Engineer: The target is dihydroneopterin aldolase from Betaproteobacteria.

Target sequence: MRTILLERLRVQASVGILEHELKSRQPLLVSIVAELPDAPLLPAADDVEHVLDYRVLRAIALDEVTRGHVNMLETLAGRIAQRLLEHDGVAAVRVRVDKPNIFPDCDAVGIEVAQRK

Starting minibinder: SADGMVARFFDLLMSGKLTDKTLQEIKDTLRKDGLPSLAELVAEFARKVREARASGEIAKSGPTLSATAQVGDWTVTVRAKFKTEAEDEAAAAQ

Here is the predicted structure of the unmutated complex.
């Protein structure tokens, strides 16, 4: 069993339906957990191409964030999750997208989507 | 349309401007668009936030409040991580 995670990746994203959100990018925090139940703890080869790792998680998140404007946070989280579920060996994903510091009394507000194959 | 109803809900609730009438309108729109579990999610989250604010517990503990719903094959969770009074005071002093 292997769990691969990315925590609080800081990005600037074009997201939301409010007038100021349509005009500019805003800070988001992207967090990902991917479960690979059949992955060996010690791979047979030290070869990055054969191992899903946090760099792939980061690359997928950045690609989806930069693809264009998204109206809803759950759409962005869902697109990231869907691509991760397409990887062989990934059995489950959790993707959370937070808007940090948008209210004075909150660290963050956000939406998480999760799915298991 | 239901597009952006969750974003509108968050903005109004967290700023303290969400009325019962507006909450009902958001819930009704979500149900009309085939998203009844999201309608229940926003109702539950609004109740939790309002009760926590009324009790004064937010300032003492800085809770994470959340509500979860199943939407098709997806588990969807909305959440807010609140600051304690000490954390809020430290931020204001910057």
């Amino acid at each position: 069993m292997r769990t691969i995670l990315l925590e609080r990746l800081r990005v600037q994203a074009s997201v939301g339906i409010l007038e100021h959100e349509l005009k500019s990018r805003q800070p988001l925090l992207v967090s990902i957990v991917a479960e690979l139940p059949d992955a060996p703890l010690l791979p047979a080869a030290d070869d990055v191409e054969h191992v899903l790792d946090y760099r792939v998680l980061r690359a997928i998140a950045l690609d989806e964030v930069t693809r264009g404007h998204v109206n809803m946070l759950e759409t962005l989280a869902g697109r990231i999750a869907q691509r991760l579920l397409e990887h062989d060996g990934v059995a489950a994903v959790r993707v959370r997208v937070d808007k940090p510091n948008i209210f004075p009394d909150c660290d963050a507000v956000g939406i998480e989507v999760a799915q298991r194959k | 349309s239901a597009d952006g109803m969750v974003a509108r809900f968050f903005d109004l609730l967290m700023s303290g401007k969400l009325t019962d009438k507006t909450l009902q309108e958001i819930k009704d729109t979500l149900r009309k668009d085939g998203l009844p579990s999201l309608a229940e999610l926003v109702a539950e989250f609004a109740r939790k936030v309002r009760e926590a604010r009324a009790s004064g517990e937010i300032a003492k503990s800085g809770p994470t409040l959340s509500a979860t719903a199943q939407v098709g094959d997806w588990t969807v969770t909305v959440r807010a991580k609140f600051k304690t009074e000490a954390e809020d005071e430290a931020a204001a002093a910057q």

Analyst: Every structure and binding effect here is predicted by computer, and none is measured.

Engineer: Does Thr77→His render the binder less effective at binding the target?

Analyst: Yes, it is predicted to be far less effective. Thr77, in the binder's second strand, makes a backbone hydrogen bond with target Glu112. With histidine, no reliable bound arrangement emerges. Threonine's branched side chain favors an extended backbone, so it may help the two strands pair.

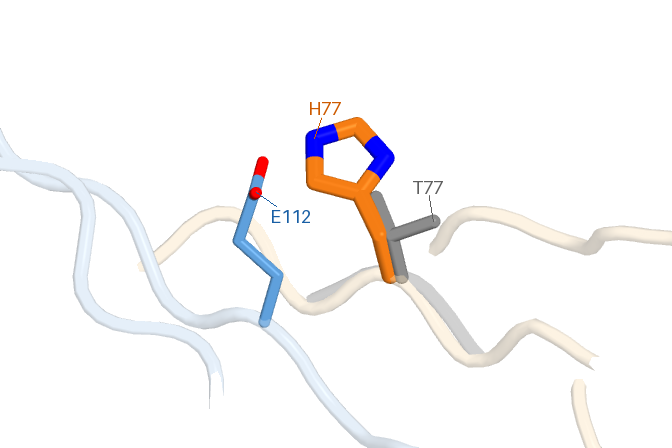
Thr77→His beside target Glu112, with the old side chain gray, the new one orange and the target blue. Only one of the repeated predictions is pictured each time, with dashes for its possible hydrogen bonds; the description keeps to bonds found in a majority of the models.

Engineer: Suppose Phe82→Asp were present. Would this become a poorer binder?

Analyst: Yes, a far poorer one in the predictions. Phe82, at the end of that strand, rests against target Asp105 and Cys106. The aspartate candidate cannot be placed with confidence, plausibly because it removes a packing surface and brings negative charge to an acidic loop.

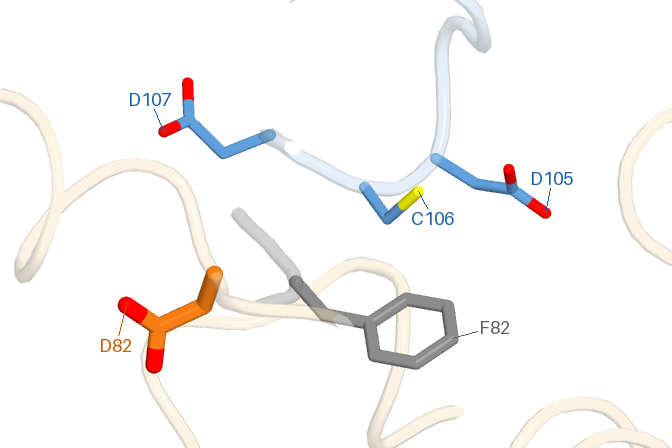
Phe82→Asp with target Asp105, Cys106 and Asp107.

Engineer: Does Val76→Leu compromise recognition of the target?

Analyst: No, predicted recognition is essentially unaffected. Valine at this strand position only grazes target Ile111, Glu112 and Val113. Leucine reaches far enough to pack against Ile111, but brings no clear benefit, so valine stays.

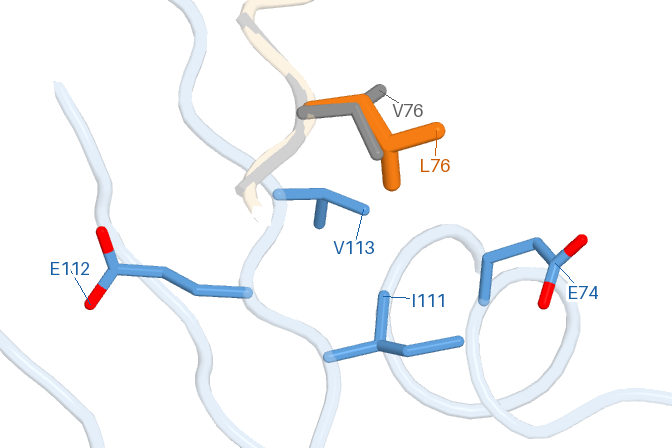
Val76→Leu with target Ile111, Glu112 and Val113.

Engineer: If Arg53→Lys + Trp74→Arg + Ala80→Pro were adopted, would they be worth keeping?

Analyst: No, predicted binding declines sharply, leaving no dependable pose. In the working design, binder Arg53 forms a salt bridge with target Asp105, while binder Trp74 lies against target Ala81 and Val113 through Gln115. Arginine would put charge on that largely nonpolar patch, and proline could disrupt the binder's strand, though the blame cannot be apportioned.

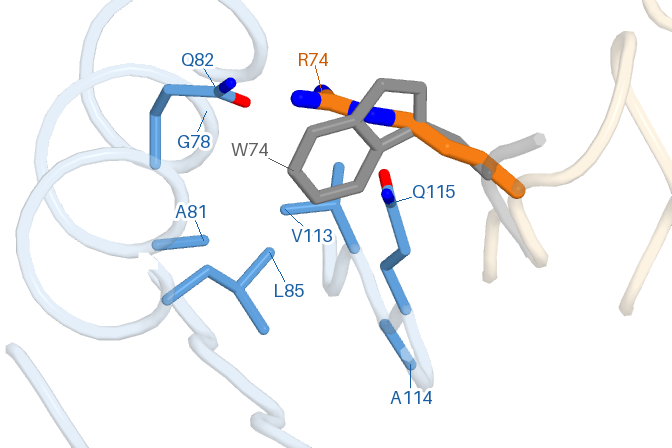
Trp74→Arg, laid onto the earlier design's pose, with target Ala81, Val113, Ala114 and Gln115.

Engineer: Does Val78→Leu make the binder less effective?

Analyst: No, it is predicted to be more effective, and this candidate becomes the working design. Both side chains reach from the binder's strand to target Ile111. The longer leucine may fit that hydrophobic surface better, although the contact partner is unchanged.

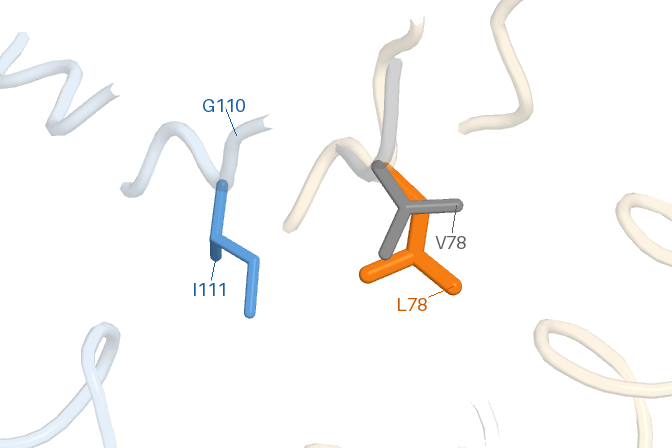
Val78→Leu with target Gly110 and Ile111.

Engineer: Suppose Phe10→Tyr + Met14→Gln + Lys81→Leu were present. Would the binder be poorer?

Analyst: Yes, it is modelled as much poorer. In the binder's first helix, Tyr10 keeps the packing on target Val109 and Gly110 and adds a hydrogen bond to the latter's backbone. Binder Gln14 loses methionine's contacts with target Cys106 and Val109, turning toward Ile102. Binder Leu81 keeps its backbone bonds but stops packing against target Asp107. Lost hydrophobic contact is one possible cause.

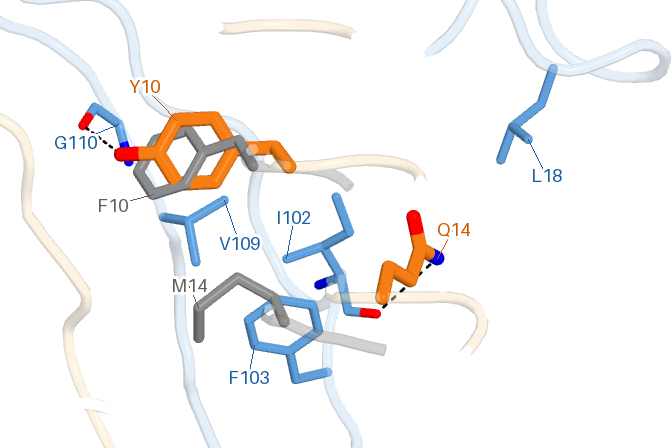
Met14→Gln and Phe10→Tyr near target Ile102, Phe103, Val109 and Gly110, with the old binder laid onto the new pose.

Engineer: Does Asp3→Gly + Ser15→Ala + Arg79→Ala compromise recognition?

Analyst: Yes, predicted recognition suffers. Binder positions 3 and 15 hardly meet the target before or after. At strand position 79, alanine retains the backbone bond to target Gly110 but gives up arginine's packing against Arg96 and salt bridge with Asp98. That loss is the likeliest explanation, though it is not isolated.

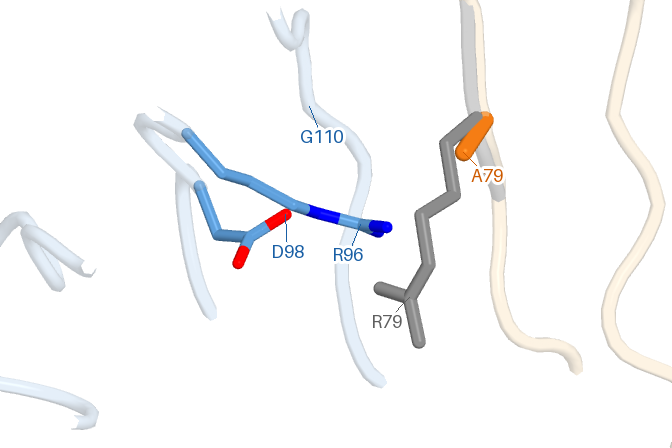
Arg79→Ala with target Arg96, Asp98 and Gly110.

Engineer: With Leu78 now in the binder, would Thr77→His be worth keeping?

Analyst: No, computed binding again falls steeply. Threonine pairs with the backbone of target Glu112, whereas the histidine candidate has no trustworthy pose. The neighboring leucine does not rescue it.

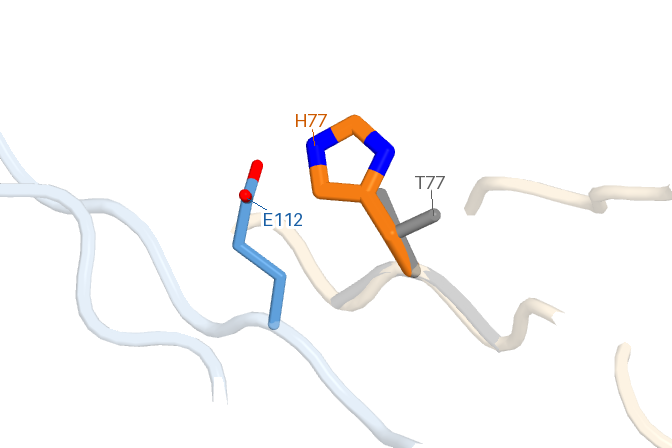
Thr77→His beside target Glu112.

Engineer: Does Met14→Ser + Asp73→Thr + Arg79→Lys render the binder less effective?

Analyst: Yes, far less effective, by prediction. Serine still touches target Phe103 and picks up Ile102, but loses Cys106 and Val109. Lysine stays near the target's positive Arg96 without the compensating salt bridge to Asp98. Threonine, in a binder loop, gains a hydrogen bond to target Gln115, apparently too little to offset the losses.

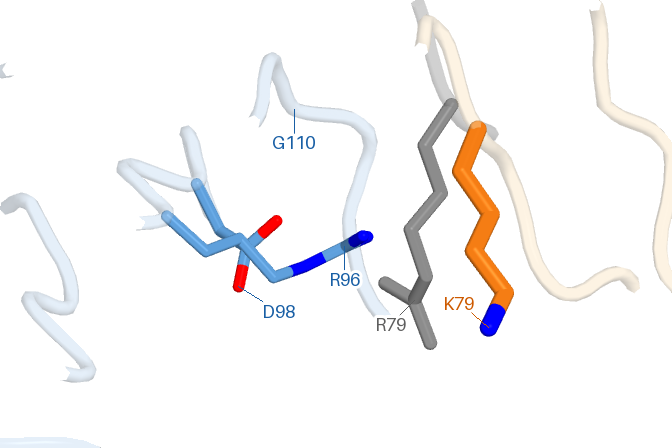
Arg79→Lys with target Arg96, Asp98 and Gly110.

Engineer: Suppose the binder carried Phe10→Tyr + Thr77→Phe + Lys81→Trp. Would it bind more poorly?

Analyst: Yes, it is expected to bind much more poorly, and no convincing complex forms. The original residues meet the target's strand between Asp107 and Glu112, and each replacement is bulkier. A ring at binder position 77 echoes the histidine candidates, but any of these mutations could contribute.

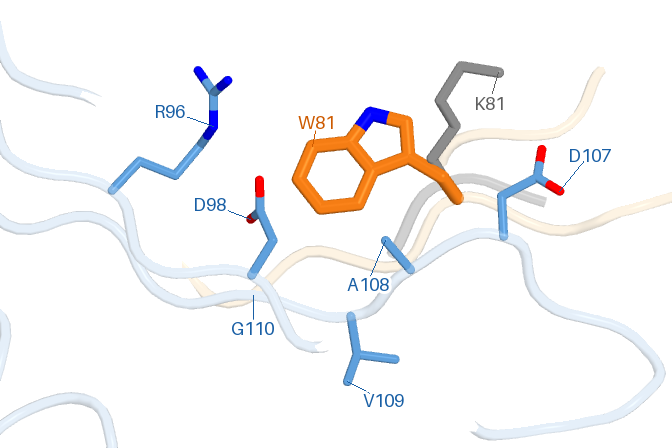
Lys81→Trp with target Arg96, Asp98, Asp107 and Ala108.

Engineer: Does Met14→Arg + Asp73→Val + Asp88→Pro compromise recognition?

Analyst: Yes, predicted recognition is badly compromised. Arginine touches target Ile102 in place of methionine's Phe103, Cys106 and Val109, a patch ill suited to charge. Valine preserves the contact with target Gln115. Binder position 88 has little contact to lose, but proline could disturb its helix.

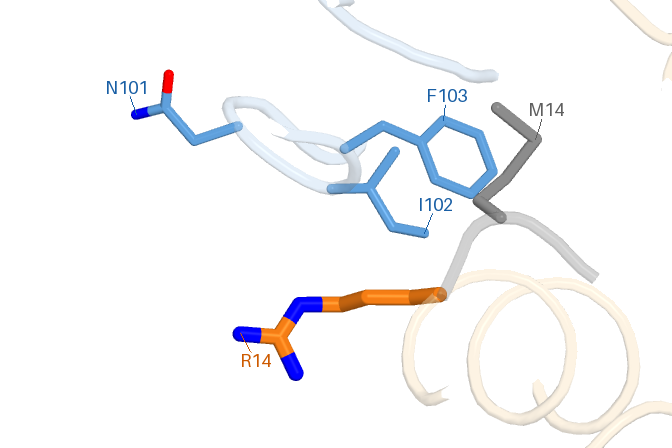
Met14→Arg near target Asn101, Ile102 and Phe103, with the old binder laid onto the new pose.

Engineer: If Lys81→Arg were adopted, would it be worth keeping?

Analyst: Not especially; predicted binding barely changes, so lysine stays. Arginine keeps the backbone bonds to target Asp107 and Ala108 and adds a salt bridge with Asp107. Meanwhile binder Arg79 loses its bridge to target Asp98, so the effects may cancel.

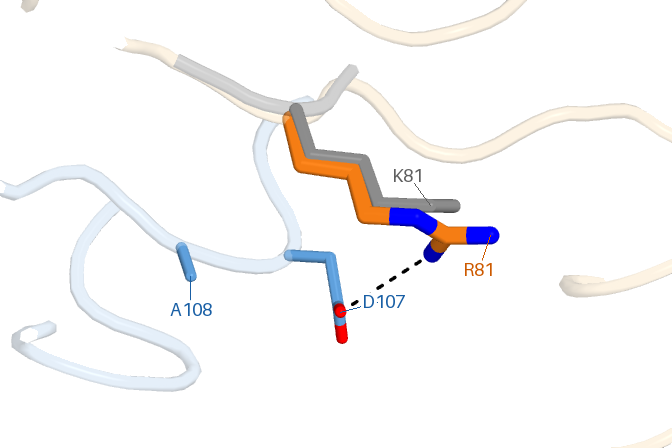
Lys81→Arg with target Asp107 and Ala108.

Engineer: Does Thr77→Tyr make the binder less effective?

Analyst: Yes, less effective in the model. Tyrosine keeps the backbone bond with target Glu112 and also packs against that residue, but binder Thr75 loses its packing on target Ala114. As with the other rings here, the bulk may unsettle the strand pairing.

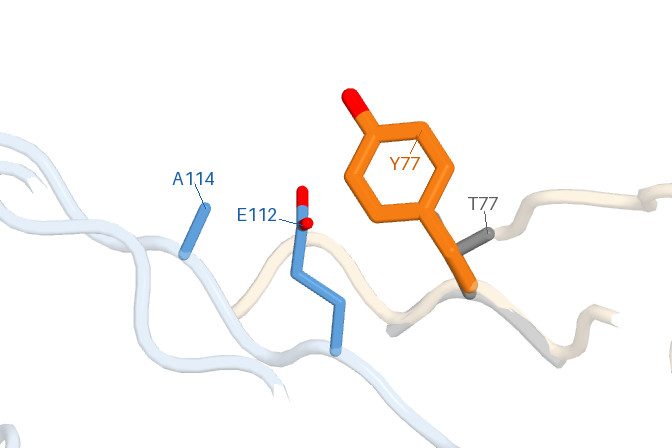
Thr77→Tyr with target Glu112 and Ala114.

Engineer: Suppose Phe82→Leu were present. Would this be a poorer binder?

Analyst: Yes, it is predicted to be poorer. Leucine only brushes target Asp105 and Cys106, where phenylalanine packs, and contacts gained elsewhere do not compensate. Together with the aspartate candidate, this suggests that the ring's reach and flat face matter beyond hydrophobicity alone.

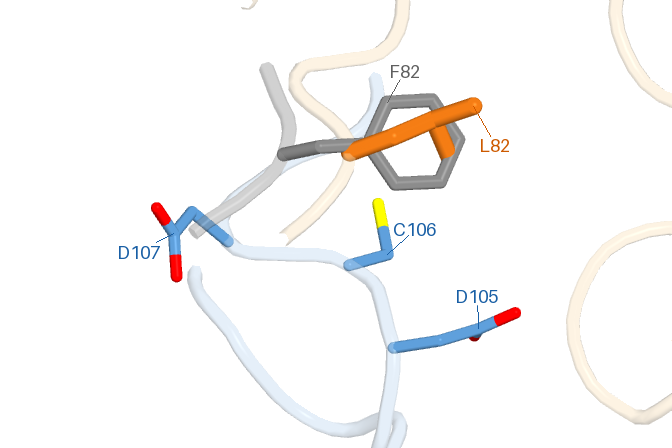
Phe82→Leu with target Asp105, Cys106 and Asp107.

Engineer: Does Arg53→Gln compromise recognition?

Analyst: Yes, computed recognition weakens. Arginine reaches from the binder's third helix to form a salt bridge with target Asp105, while the shorter, neutral glutamine makes no lasting contact. Binder Phe82 also slips off Asp105, and binder Arg79 loses its bridge to target Asp98. The positive charge probably helps hold the acidic loop.

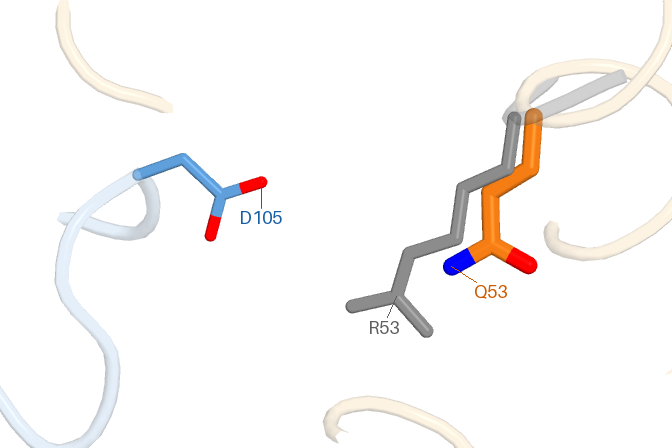
Arg53→Gln beside target Asp105.

Engineer: Would Gly4→Ile + Phe10→Asp + Lys81→Ile be worth adopting?

Analyst: No, predicted binding declines. Aspartate abandons phenylalanine's packing on target Val109 and Gly110. Binder position 4 stays peripheral, and binder Ile81 keeps its backbone bonds while packing against target Asp107 and Ala108. The lost nonpolar contact from the helix is therefore the main suspect.

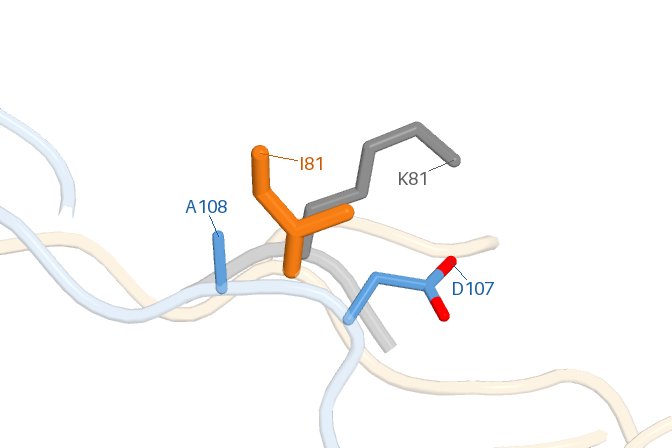
Lys81→Ile with target Asp107 and Ala108.

Engineer: Does Ala7→Asp render the binder less effective?

Analyst: No, it is predicted to be more effective, and the mutation joins the working design. Alanine, in the first helix, merely skims target Asn71. Aspartate forms a salt bridge with target Lys99, which seems to outweigh the nearby negative charge of target Glu21. Binder Asp73 and Lys83 also gain hydrogen bonds, though binder Arg79 loses its bridge to target Asp98.

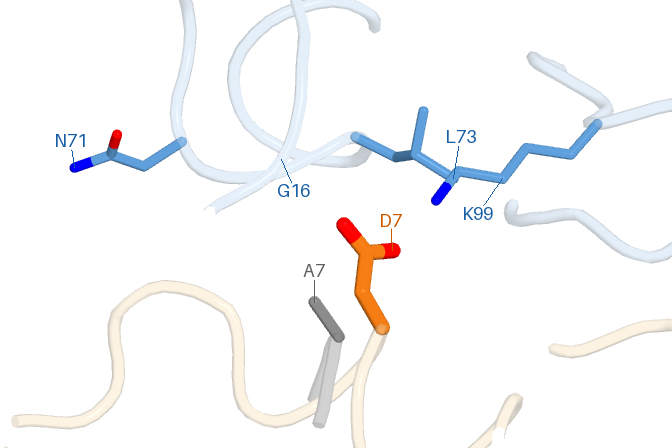
Ala7→Asp with target Gly16, Asn71, Leu73 and Lys99.

Engineer: Suppose Val6→Asp + Met14→Leu + Arg53→Leu were present. Would the binder be poorer?

Analyst: Yes, far poorer in the predictions. Aspartate trades valine's contact with target Glu74 for Ile17, perhaps through charge repulsion. Binder Leu14 keeps target Phe103 and Val109 but loses Cys106, and binder Leu53 cannot bridge to target Asp105. The glutamine candidate suggests that this missing bridge explains part of the drop.

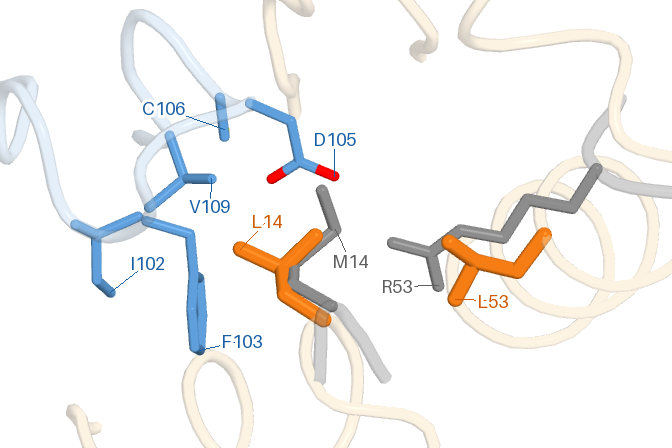
Met14→Leu and Arg53→Leu with target Phe103, Asp105, Cys106 and Val109.

Engineer: Does Phe10→Leu + Thr75→Glu + Arg79→Phe compromise recognition?

Analyst: No, predicted recognition improves, and all three enter the working design. Leucine preserves the packing on target Val109 and Gly110. Glutamate keeps the backbone bond to target Ala114, trading packing there for a salt bridge with Arg94. Phenylalanine removes a positive charge beside target Arg96 and spreads across that residue, Asp98 and Val109 through Ile111. The backbone of binder residues 4 to 6 also gains hydrogen bonds to target Glu74. Better charge matching and broader packing may both help, but no single mutation can be credited.

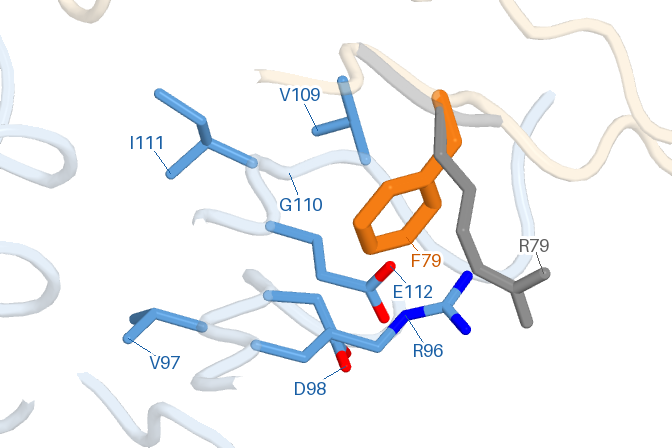
Arg79→Phe with target Arg96, Asp98, Val109, Gly110 and Ile111.

Engineer: Which design is best overall?

Analyst: The one carrying Ala7→Asp + Phe10→Leu + Thr75→Glu + Val78→Leu + Arg79→Phe, which is predicted to bind far better than the start.

Its sequence: SADGMVDRFLDLLMSGKLTDKTLQEIKDTLRKDGLPSLAELVAEFARKVREARASGEIAKSGPTLSATAQVGDWEVTLFAKFKTEAEDEAAAAQ

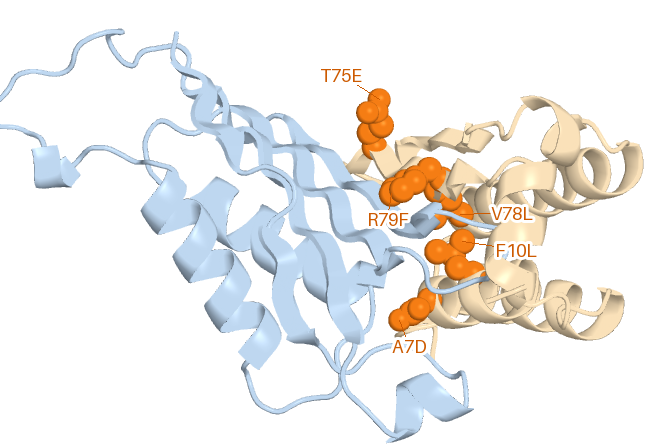
The whole final complex, with the target pale blue, the binder pale orange and the side chains that differ from the start as orange spheres.

Engineer: What does this target want from a binder?

Analyst: The predictions favor a strand that pairs backbone to backbone with target Asp107 through Ala114. Along that binder strand, they favor threonine at 77, leucine at 78 against target Ile111, and phenylalanine at 82. The best design also has Trp74 on a nonpolar patch, with Glu75 and Phe79 facing the target's arginines, though those positions change only in combinations.

From the binder's helices, the predictions favor complementary charges: Asp7 for target Lys99, and Arg53 for target Asp105. Nonpolar side chains at binder positions 10 and 14 appear to suit the surface around target Phe103 and Val109, again on evidence from combined mutations.

They disfavor rings at binder position 77, smaller side chains at 82 and loss of the charge at 53. Less certainly, they also disfavor polar residues at 10 or 14 and proline within the pairing strand.